A nanobody against the sulfurtransferase subunit TusC

Our target is TusC from Cellvibrionaceae, or possibly one domain of it: MNPKKIMVINTHAPYGKATARESLDAVLAASAYDQDLSLLFLGDAVFQLLQQQDTAALEAKSLSTALPVLPLYDVTAIYAQQSALDARGLTRADLVLDVECLENHQITALMDSQDILLSF

We start from this nanobody: QVQLAESGGGLVQAGGSLRLSCAASGRLFNFHLLGWFRQAPGKERDFVAGISRQQGMTYYADSVKGRFTITRDNYKNTLYLQMDSLKPEDTAVYYCKGTTWSSARKRYYSVWGQGTLVTVSS

In silico complex, binder last:
């Protein structure tokens, strides 16, 4: 059986909605099936990757402590939109994880190569 | 090239305690994340506990919270799992796993140990 190429795409900030948590749960569930899994943060979702202060909203704090363990679950291909980071004044040093930052044309090519896209 | 070696498994009565060790050979500083997984007969490998190199942040599966403690000895670069209040359902082969980021490949890489058997009897 050939592994499917599955990309989970996050598009929302970590605040006020369960969407970011739903995406994390999907990633963890999918990681158990030996599929070619990747994770992409677009637009406001790049805020999910920030280290949260002790006074941050509980949902945002919970995400920033859970995301760094994804590599232990074999989630090894993690991407962020470079233009989203730039537009928000963020750099790689601000992130809780090492990720590959992609330009928009690289994101388009990467998405085109996937068998399944799951957008949150 | 980096190898992980688990030790400390064995037979223990329910309610007892056991301490597992995981020693890394070769490249002492390569692991950004370390963790323990377990596999009971006929089941998938399940996450047990993890620890980050940065600030020693720890993570636990719900089934072991309050009973298991993961620690890292930075001097020896050795990972430990203290298992207290053991139950028969904790019976499994326990595996150490290490992960590291490759800046050249821009992705995480991981390696498993060989496993150590823990049997918890009634």
């Amino acid at each position: 059986m050939n592994p499917k190429k599955i990309m989970v795409i996050n598009t929302h900030a970590p605040y006020g909605k369960a969407t970011a948590r739903e995406s994390l749960d999907a990633v963890l569930a999918a990681s158990a099936y030996d599929q070619d899994l990747s994770l992409l943060f677009l637009g406001d979702a790049v805020f999910q990757l920030l280290q949260q202060q002790d006074t941050a909203a509980l949902e945002a704090k919970s995400l920033s402590t859970a995301l760094p363990v994804l590599p232990l679950y074999d989630v090894t291909a993690i991407y962020a939109q470079q233009s989203a980071l730039d537009a928000r004044g963020l750099t790689r040093a601000d992130l809780v994880l090492d990720v590959e930052c992609l330009e928009n044309h690289q994101i388009t090519a990467l998405m085109d190569s996937q068998d399944i896209l799951l957008s949150f | 090239q980096v190898q992980l070696a688990e030790s400390g498994g064995g037979l223990v009565q329910a309610g007892g305690s056991l301490r597992l060790s995981c020693a890394a050979s070769g490249r002492l500083f390569n692991f950004h994340l370390l963790g323990w997984f377990r596999q009971a007969p006929g089941k998938e490998r399940d996450f047990v506990a993890g620890i980050s190199r940065q600030q020693g942040m720890t993570y636990y599966a719900d089934s072991v919270k309050g009973r298991f403690t993961i620690t890292r000895d930075n001097y020896k670069n050795t990972l430990y799992l203290q298992m207290d209040s053991l139950k028969p359902e904790d019976t499994a082969v326990y595996y150490c796993k290490g992960t590291t980021w490759s800046s050249a490949r821009k992705r995480y890489y991981s390696v498993w140990g060989q496993g150590t058997l823990v049997t918890v009897s009634s």

The site centers on the target's Pro71, Leu72 and Tyr73, which meet the binder's Leu33, Phe37 and Phe47. The binder's CDR2 lies against Thr65 and Val69, while CDR3 extends over Asp74, Thr76 and the stretch from Asp98 to Glu100. Numbering is sequential along each chain, with no antibody scheme.

Every structure here is computed, and every statement about binding is inferred from those structures, with nothing measured. All replacements are in the binder, and each mutant is compared with the parent sequence, the best design up to that point.

1. We begin with Tyr59Arg and Arg107Asp. Tyr59, in CDR2, rests on the target's Thr65 and Val69, while Arg107, in CDR3, grazes Thr76, Ala77 and Tyr79. The mutant is predicted to bind more weakly. It has no reliable pose, and either the lost ring or the reversed charge could be responsible.

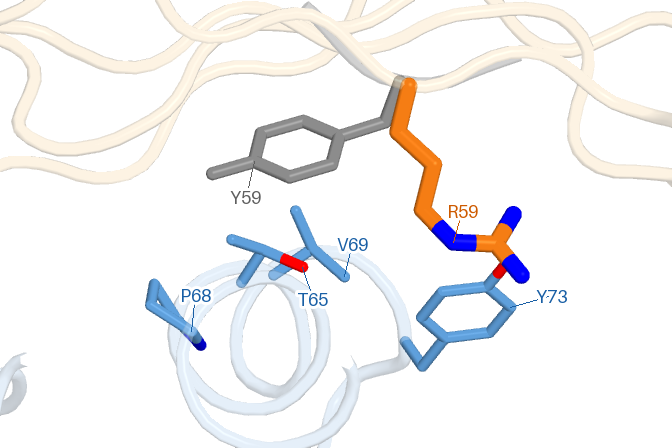
Tyr59Arg is overlaid on the parent's pose near Thr65, Pro68, Val69 and Tyr73, with the old side chain gray, the new one orange and target residues blue. In every panel, a dashed line is a polar contact in that particular model; only those that persist from model to model count as bonds in the text.

2. Next comes Tyr108Ile, in CDR3. The tyrosine packs against the target's Pro71, Thr76 and Asp98, makes a backbone-to-backbone hydrogen bond with Thr76, and hydrogen-bonds to the backbone of Asp98. We expect a weaker binder. Its placement is uncertain, plausibly because isoleucine has neither the ring's reach nor its hydroxyl.

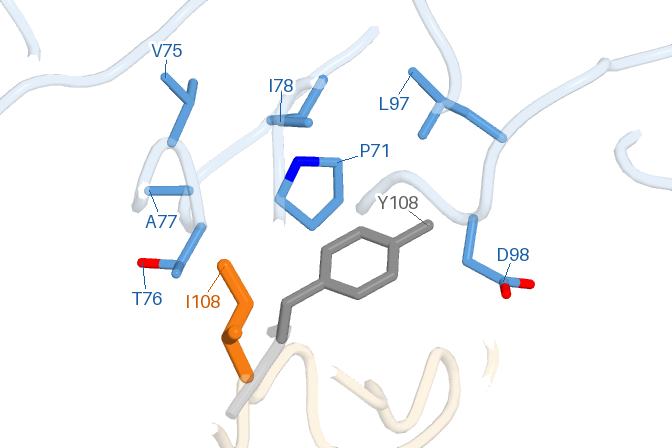
Tyr108Ile is overlaid on the parent's pose near Pro71, Thr76 and Asp98.

3. Arg107Asn and Ser110Tyr alter two peripheral CDR3 residues, the arginine grazing the target's Thr76, Ala77 and Tyr79, and the serine brushing Asp74. Weaker binding is predicted. No dependable pose emerges, and such light contacts do not explain why.

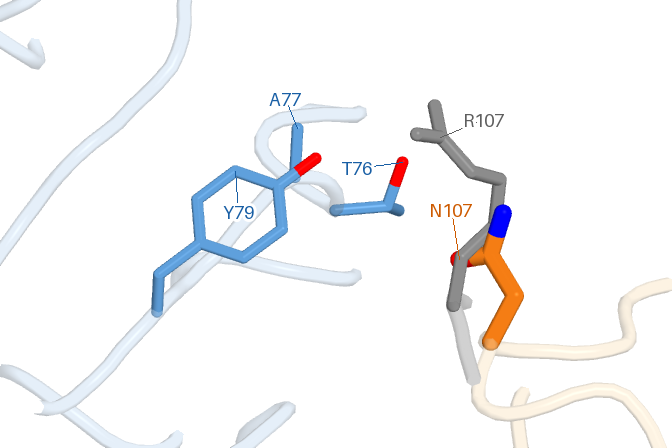
Arg107Asn is shown with the target's Thr76, Ala77 and Tyr79.

4. His32Val changes a CDR1 residue that has no consistent contact with the target. This mutant is predicted to bind far more tightly, and it becomes the parent sequence. Val32 only brushes the target's Asp98, and the binder's Thr99 stops packing on Leu72. These contacts do not account for the gain; perhaps valine helps the binder's loops settle.

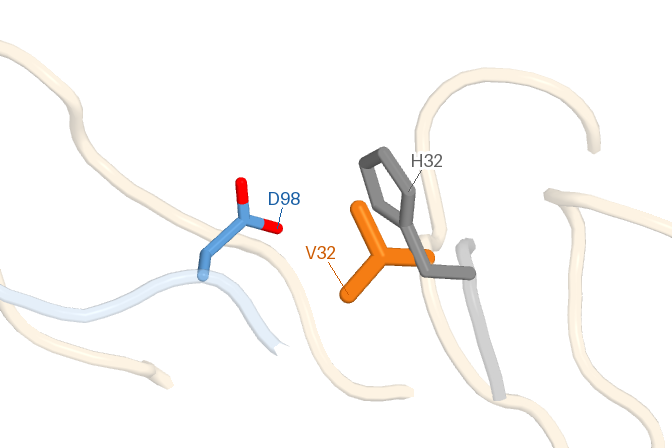
His32Val is shown with the target's Asp98.

5. Now we combine Arg107Gly and Tyr108Leu. Arg107 lightly touches the target's Thr76 and Ala77, while Tyr108 has its two hydrogen bonds and packs on Pro71, Thr76, Ile78 and Asp98. The result is expected to be a much weaker binder. It cannot be placed with confidence. Leucine removes the ring and glycine may loosen the loop, but we cannot separate the two effects.

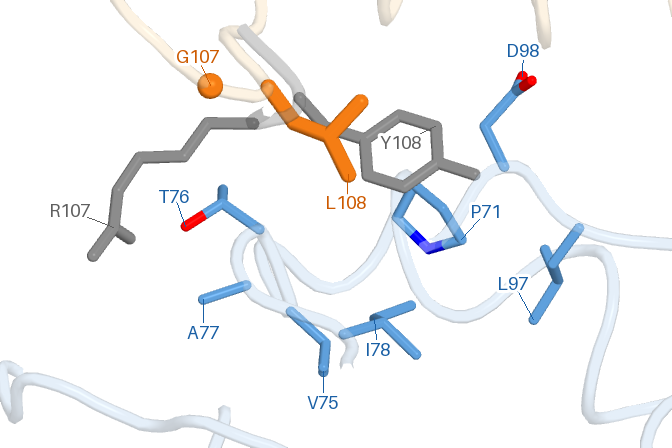
Tyr108Leu and Arg107Gly are overlaid on the parent's pose near Pro71, Thr76, Ala77 and Asp98.

6. Thr99Glu comes with Tyr108Val, both in CDR3. Thr99 sits against the target's Pro71, which Tyr108 also covers alongside Thr76, Ile78 and Asp98. Predicted binding is far weaker. The model finds no convincing pose. A carboxylate beside a nonpolar patch may be costly, as may the loss of the tyrosine.

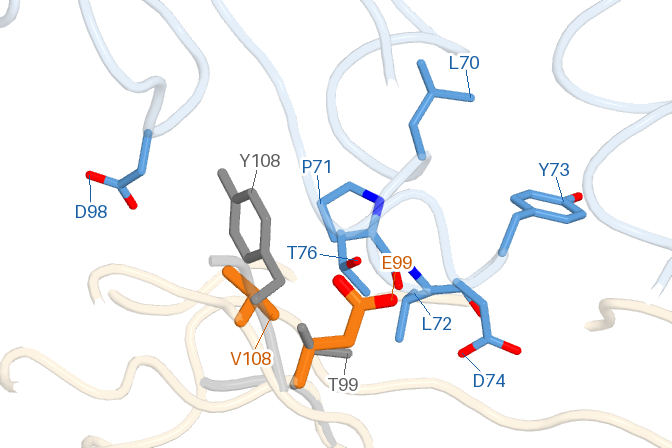
Tyr108Val and Thr99Glu are overlaid on the parent's pose near Pro71, Leu72, Thr76 and Asp98.

7. Consider Lys97Arg, in CDR3. The lysine packs on the target's Leu72, hydrogen-bonds to its backbone and forms a salt bridge with Asp74. The mutant is predicted to bind much more weakly. Although the charge is preserved, the pose is unreliable, which suggests that arginine's broad, flat tip fits poorly where lysine's compact amine sits.

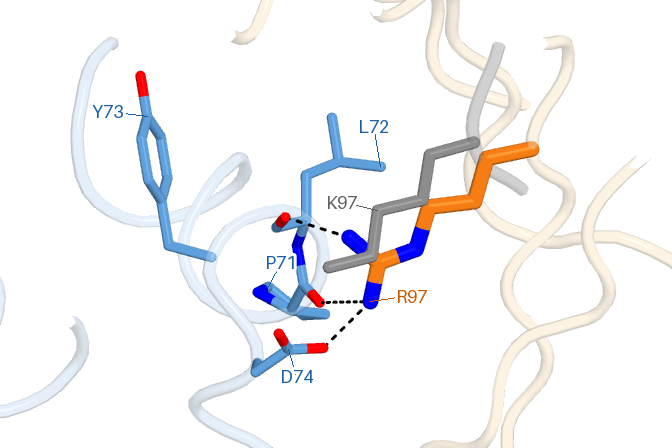
Lys97Arg is shown with the target's Pro71, Leu72, Tyr73 and Asp74.

8. Gly35Ala adds a methyl group to a CDR1 residue that just reaches the target's Leu72. This is expected to give a weaker binder. Ala35 does pack on Leu72, but the binder's Lys97 no longer does, and Tyr59 loses its packing on Pro68. The methyl probably crowds a space that is already filled.

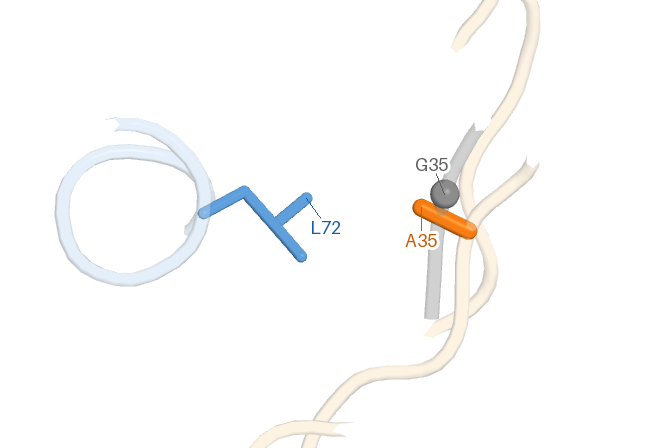
Gly35Ala is shown with the target's Leu72.

9. Tyr108Ser replaces the ring that spans the target's Pro71, Thr76, Ile78 and Asp98. The prediction is for much weaker binding. No trustworthy pose remains. Serine offers a hydroxyl, but it is presumably too short to reach the Asp98 backbone or cover that surface.

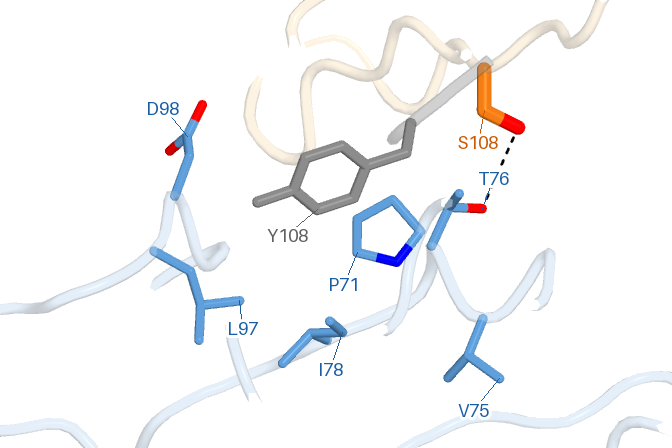
Tyr108Ser is shown with the target's Pro71, Thr76, Ile78 and Asp98.

10. We turn to Tyr59Glu with Ser110Asp. Tyr59 lies on the target's Thr65, Pro68 and Val69, and Ser110 skims Pro71 and Asp74. We expect a far weaker binder. Its position on the target is unresolved. Asp110 might repel Asp74, and Glu59 gives up aromatic packing, so either could contribute.

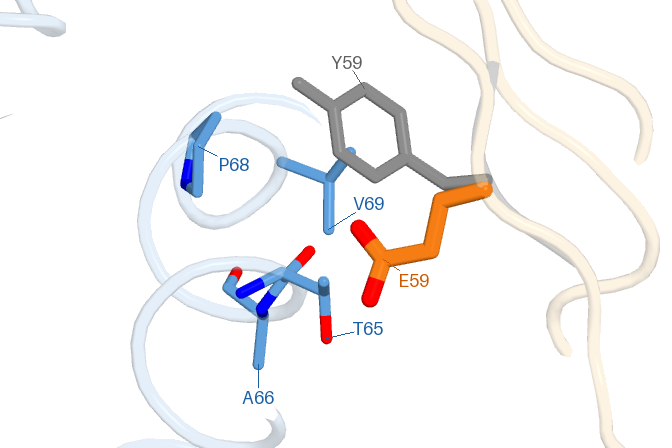
Tyr59Glu is overlaid on the parent's pose near Thr65, Ala66, Pro68 and Val69.

11. Ser103Glu puts a charge on a CDR3 residue with no lasting target contact. The mutant is predicted to bind more tightly, so we carry it forward as the parent sequence. Glu103 forms a salt bridge with the target's Arg92. It also comes close to the like-charged Asp98, but the attraction appears to outweigh that repulsion.

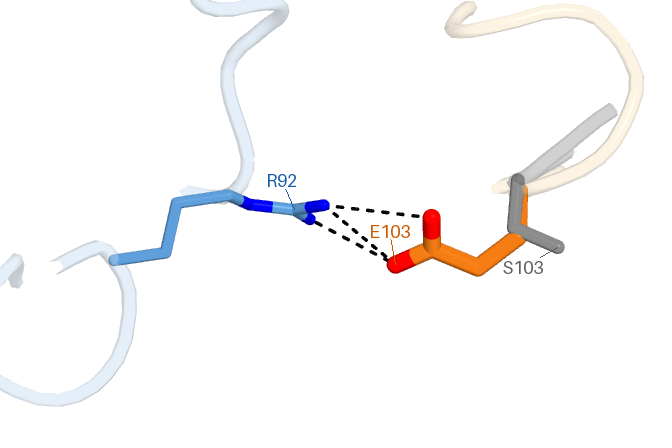
Ser103Glu is shown with the target's Arg92.

12. Tyr59Asp is tried alone, with the tyrosine now resting on the target's Pro68 and Val69. It is predicted to bind more weakly. Asp59 touches Thr65, Ala66 and Val69 but not Pro68, and the binder's Thr99 loses its packing on Pro71. A small, charged group seems a poor substitute for a ring on this largely nonpolar patch.

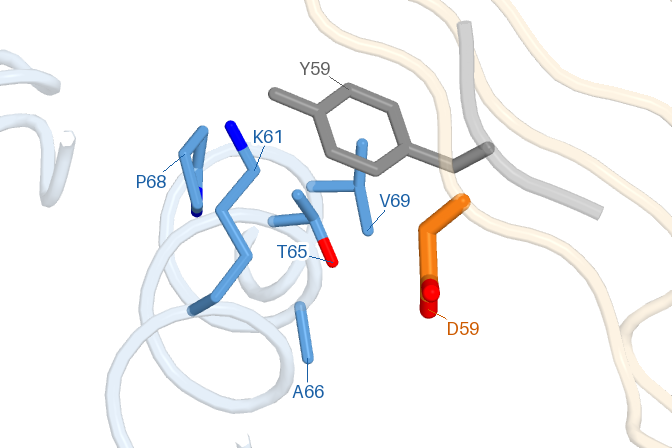
Tyr59Asp is shown with the target's Thr65, Ala66, Pro68 and Val69.

13. Tyr59Gln exchanges the same ring, on the target's Pro68 and Val69, for a neutral amide. A weaker binder is expected. Gln59 hydrogen-bonds to Thr65 and packs on Val69, and the binder's Met57 gains contact with Val96. Those additions apparently fail to repay the loss of the ring, so charge is unlikely to be the whole problem here.

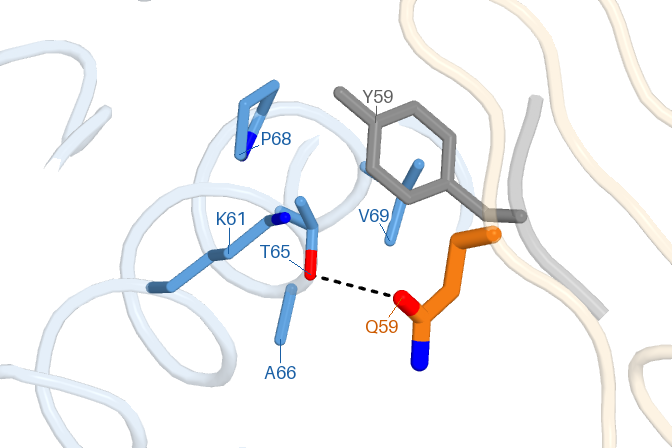
Tyr59Gln is shown with the target's Thr65, Pro68 and Val69.

14. Thr99Val and Ala104Val arrive together in CDR3. Thr99 packs on the target's Pro71, while Ala104 has no regular contact. This mutant is expected to be a stronger binder, and it takes over as the parent sequence. Val99 packs on both Pro71 and Leu72, whereas Val104 makes no steady contact. Swapping a hydroxyl for a methyl plausibly suits that nonpolar pair, though neither replacement is tested alone.

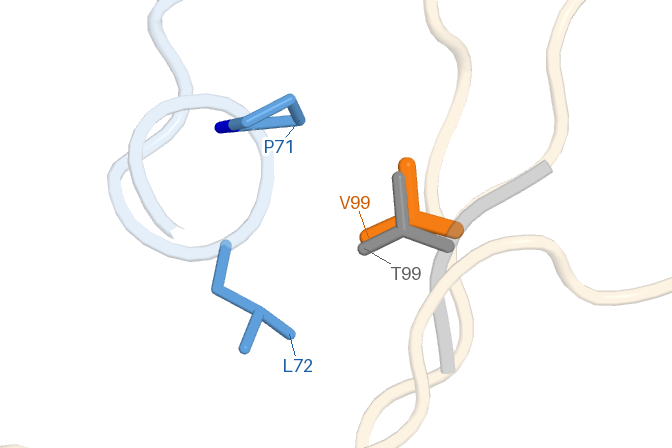
Thr99Val is shown with the target's Pro71 and Leu72.

15. Val99Phe is paired with Arg107Gln. Val99 sits on the target's Pro71 and Leu72, and Arg107 grazes Thr76 and Ala77. Binding is predicted to be far weaker. No credible pose is found. Phenylalanine may be too large for the space, but losing the arginine could also matter.

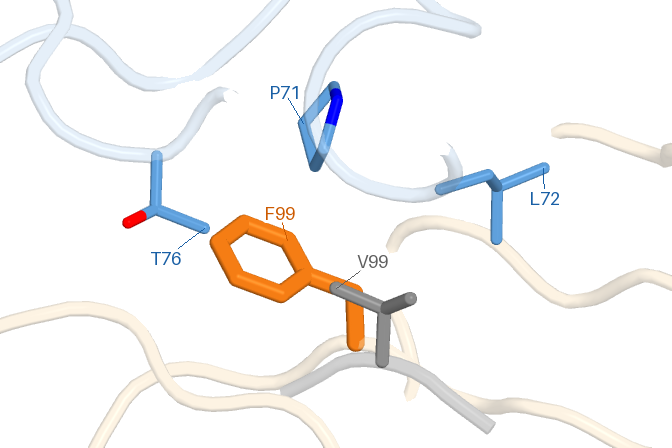
Val99Phe is shown with the target's Pro71, Leu72 and Thr76.

The best design overall is mutant 14, which carries His32Val, Thr99Val, Ser103Glu and Ala104Val. It has a confidently modelled interface and is predicted to bind far more tightly than the starting nanobody.

Here is its sequence: QVQLAESGGGLVQAGGSLRLSCAASGRLFNFVLLGWFRQAPGKERDFVAGISRQQGMTYYADSVKGRFTITRDNYKNTLYLQMDSLKPEDTAVYYCKGVTWSEVRKRYYSVWGQGTLVTVSS

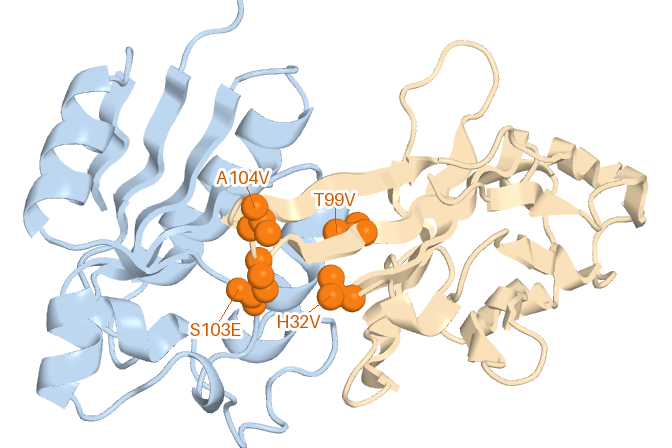
The final complex has the target in pale blue, the binder in pale orange, and side chains that differ from the start as orange spheres.

So what does this target want? The predictions favor a snug, nonpolar fit around its Pro71 and Leu72, supplied by the binder's Leu33, Phe37 and Val99, with glycine leaving room at position 35. They favor lysine at 97 to meet Asp74 and the Leu72 backbone, and tyrosines at 59 and 108 for broad packing, with Tyr108 also hydrogen-bonding to the target's backbone. Phe47 on Tyr73 and Trp101 on Asp98 and Val99 of the target complete the core, though neither is varied. At the edge, the predictions favor glutamate at 103 facing Arg92, and valine at 32 for reasons the contacts leave open.

They argue against replacing either tyrosine, putting arginine at 97 or adding bulk at 35. More tentatively, since these replacements come only in pairs, they also argue against a charged or large residue at 99 and against disturbing Arg107 or Ser110.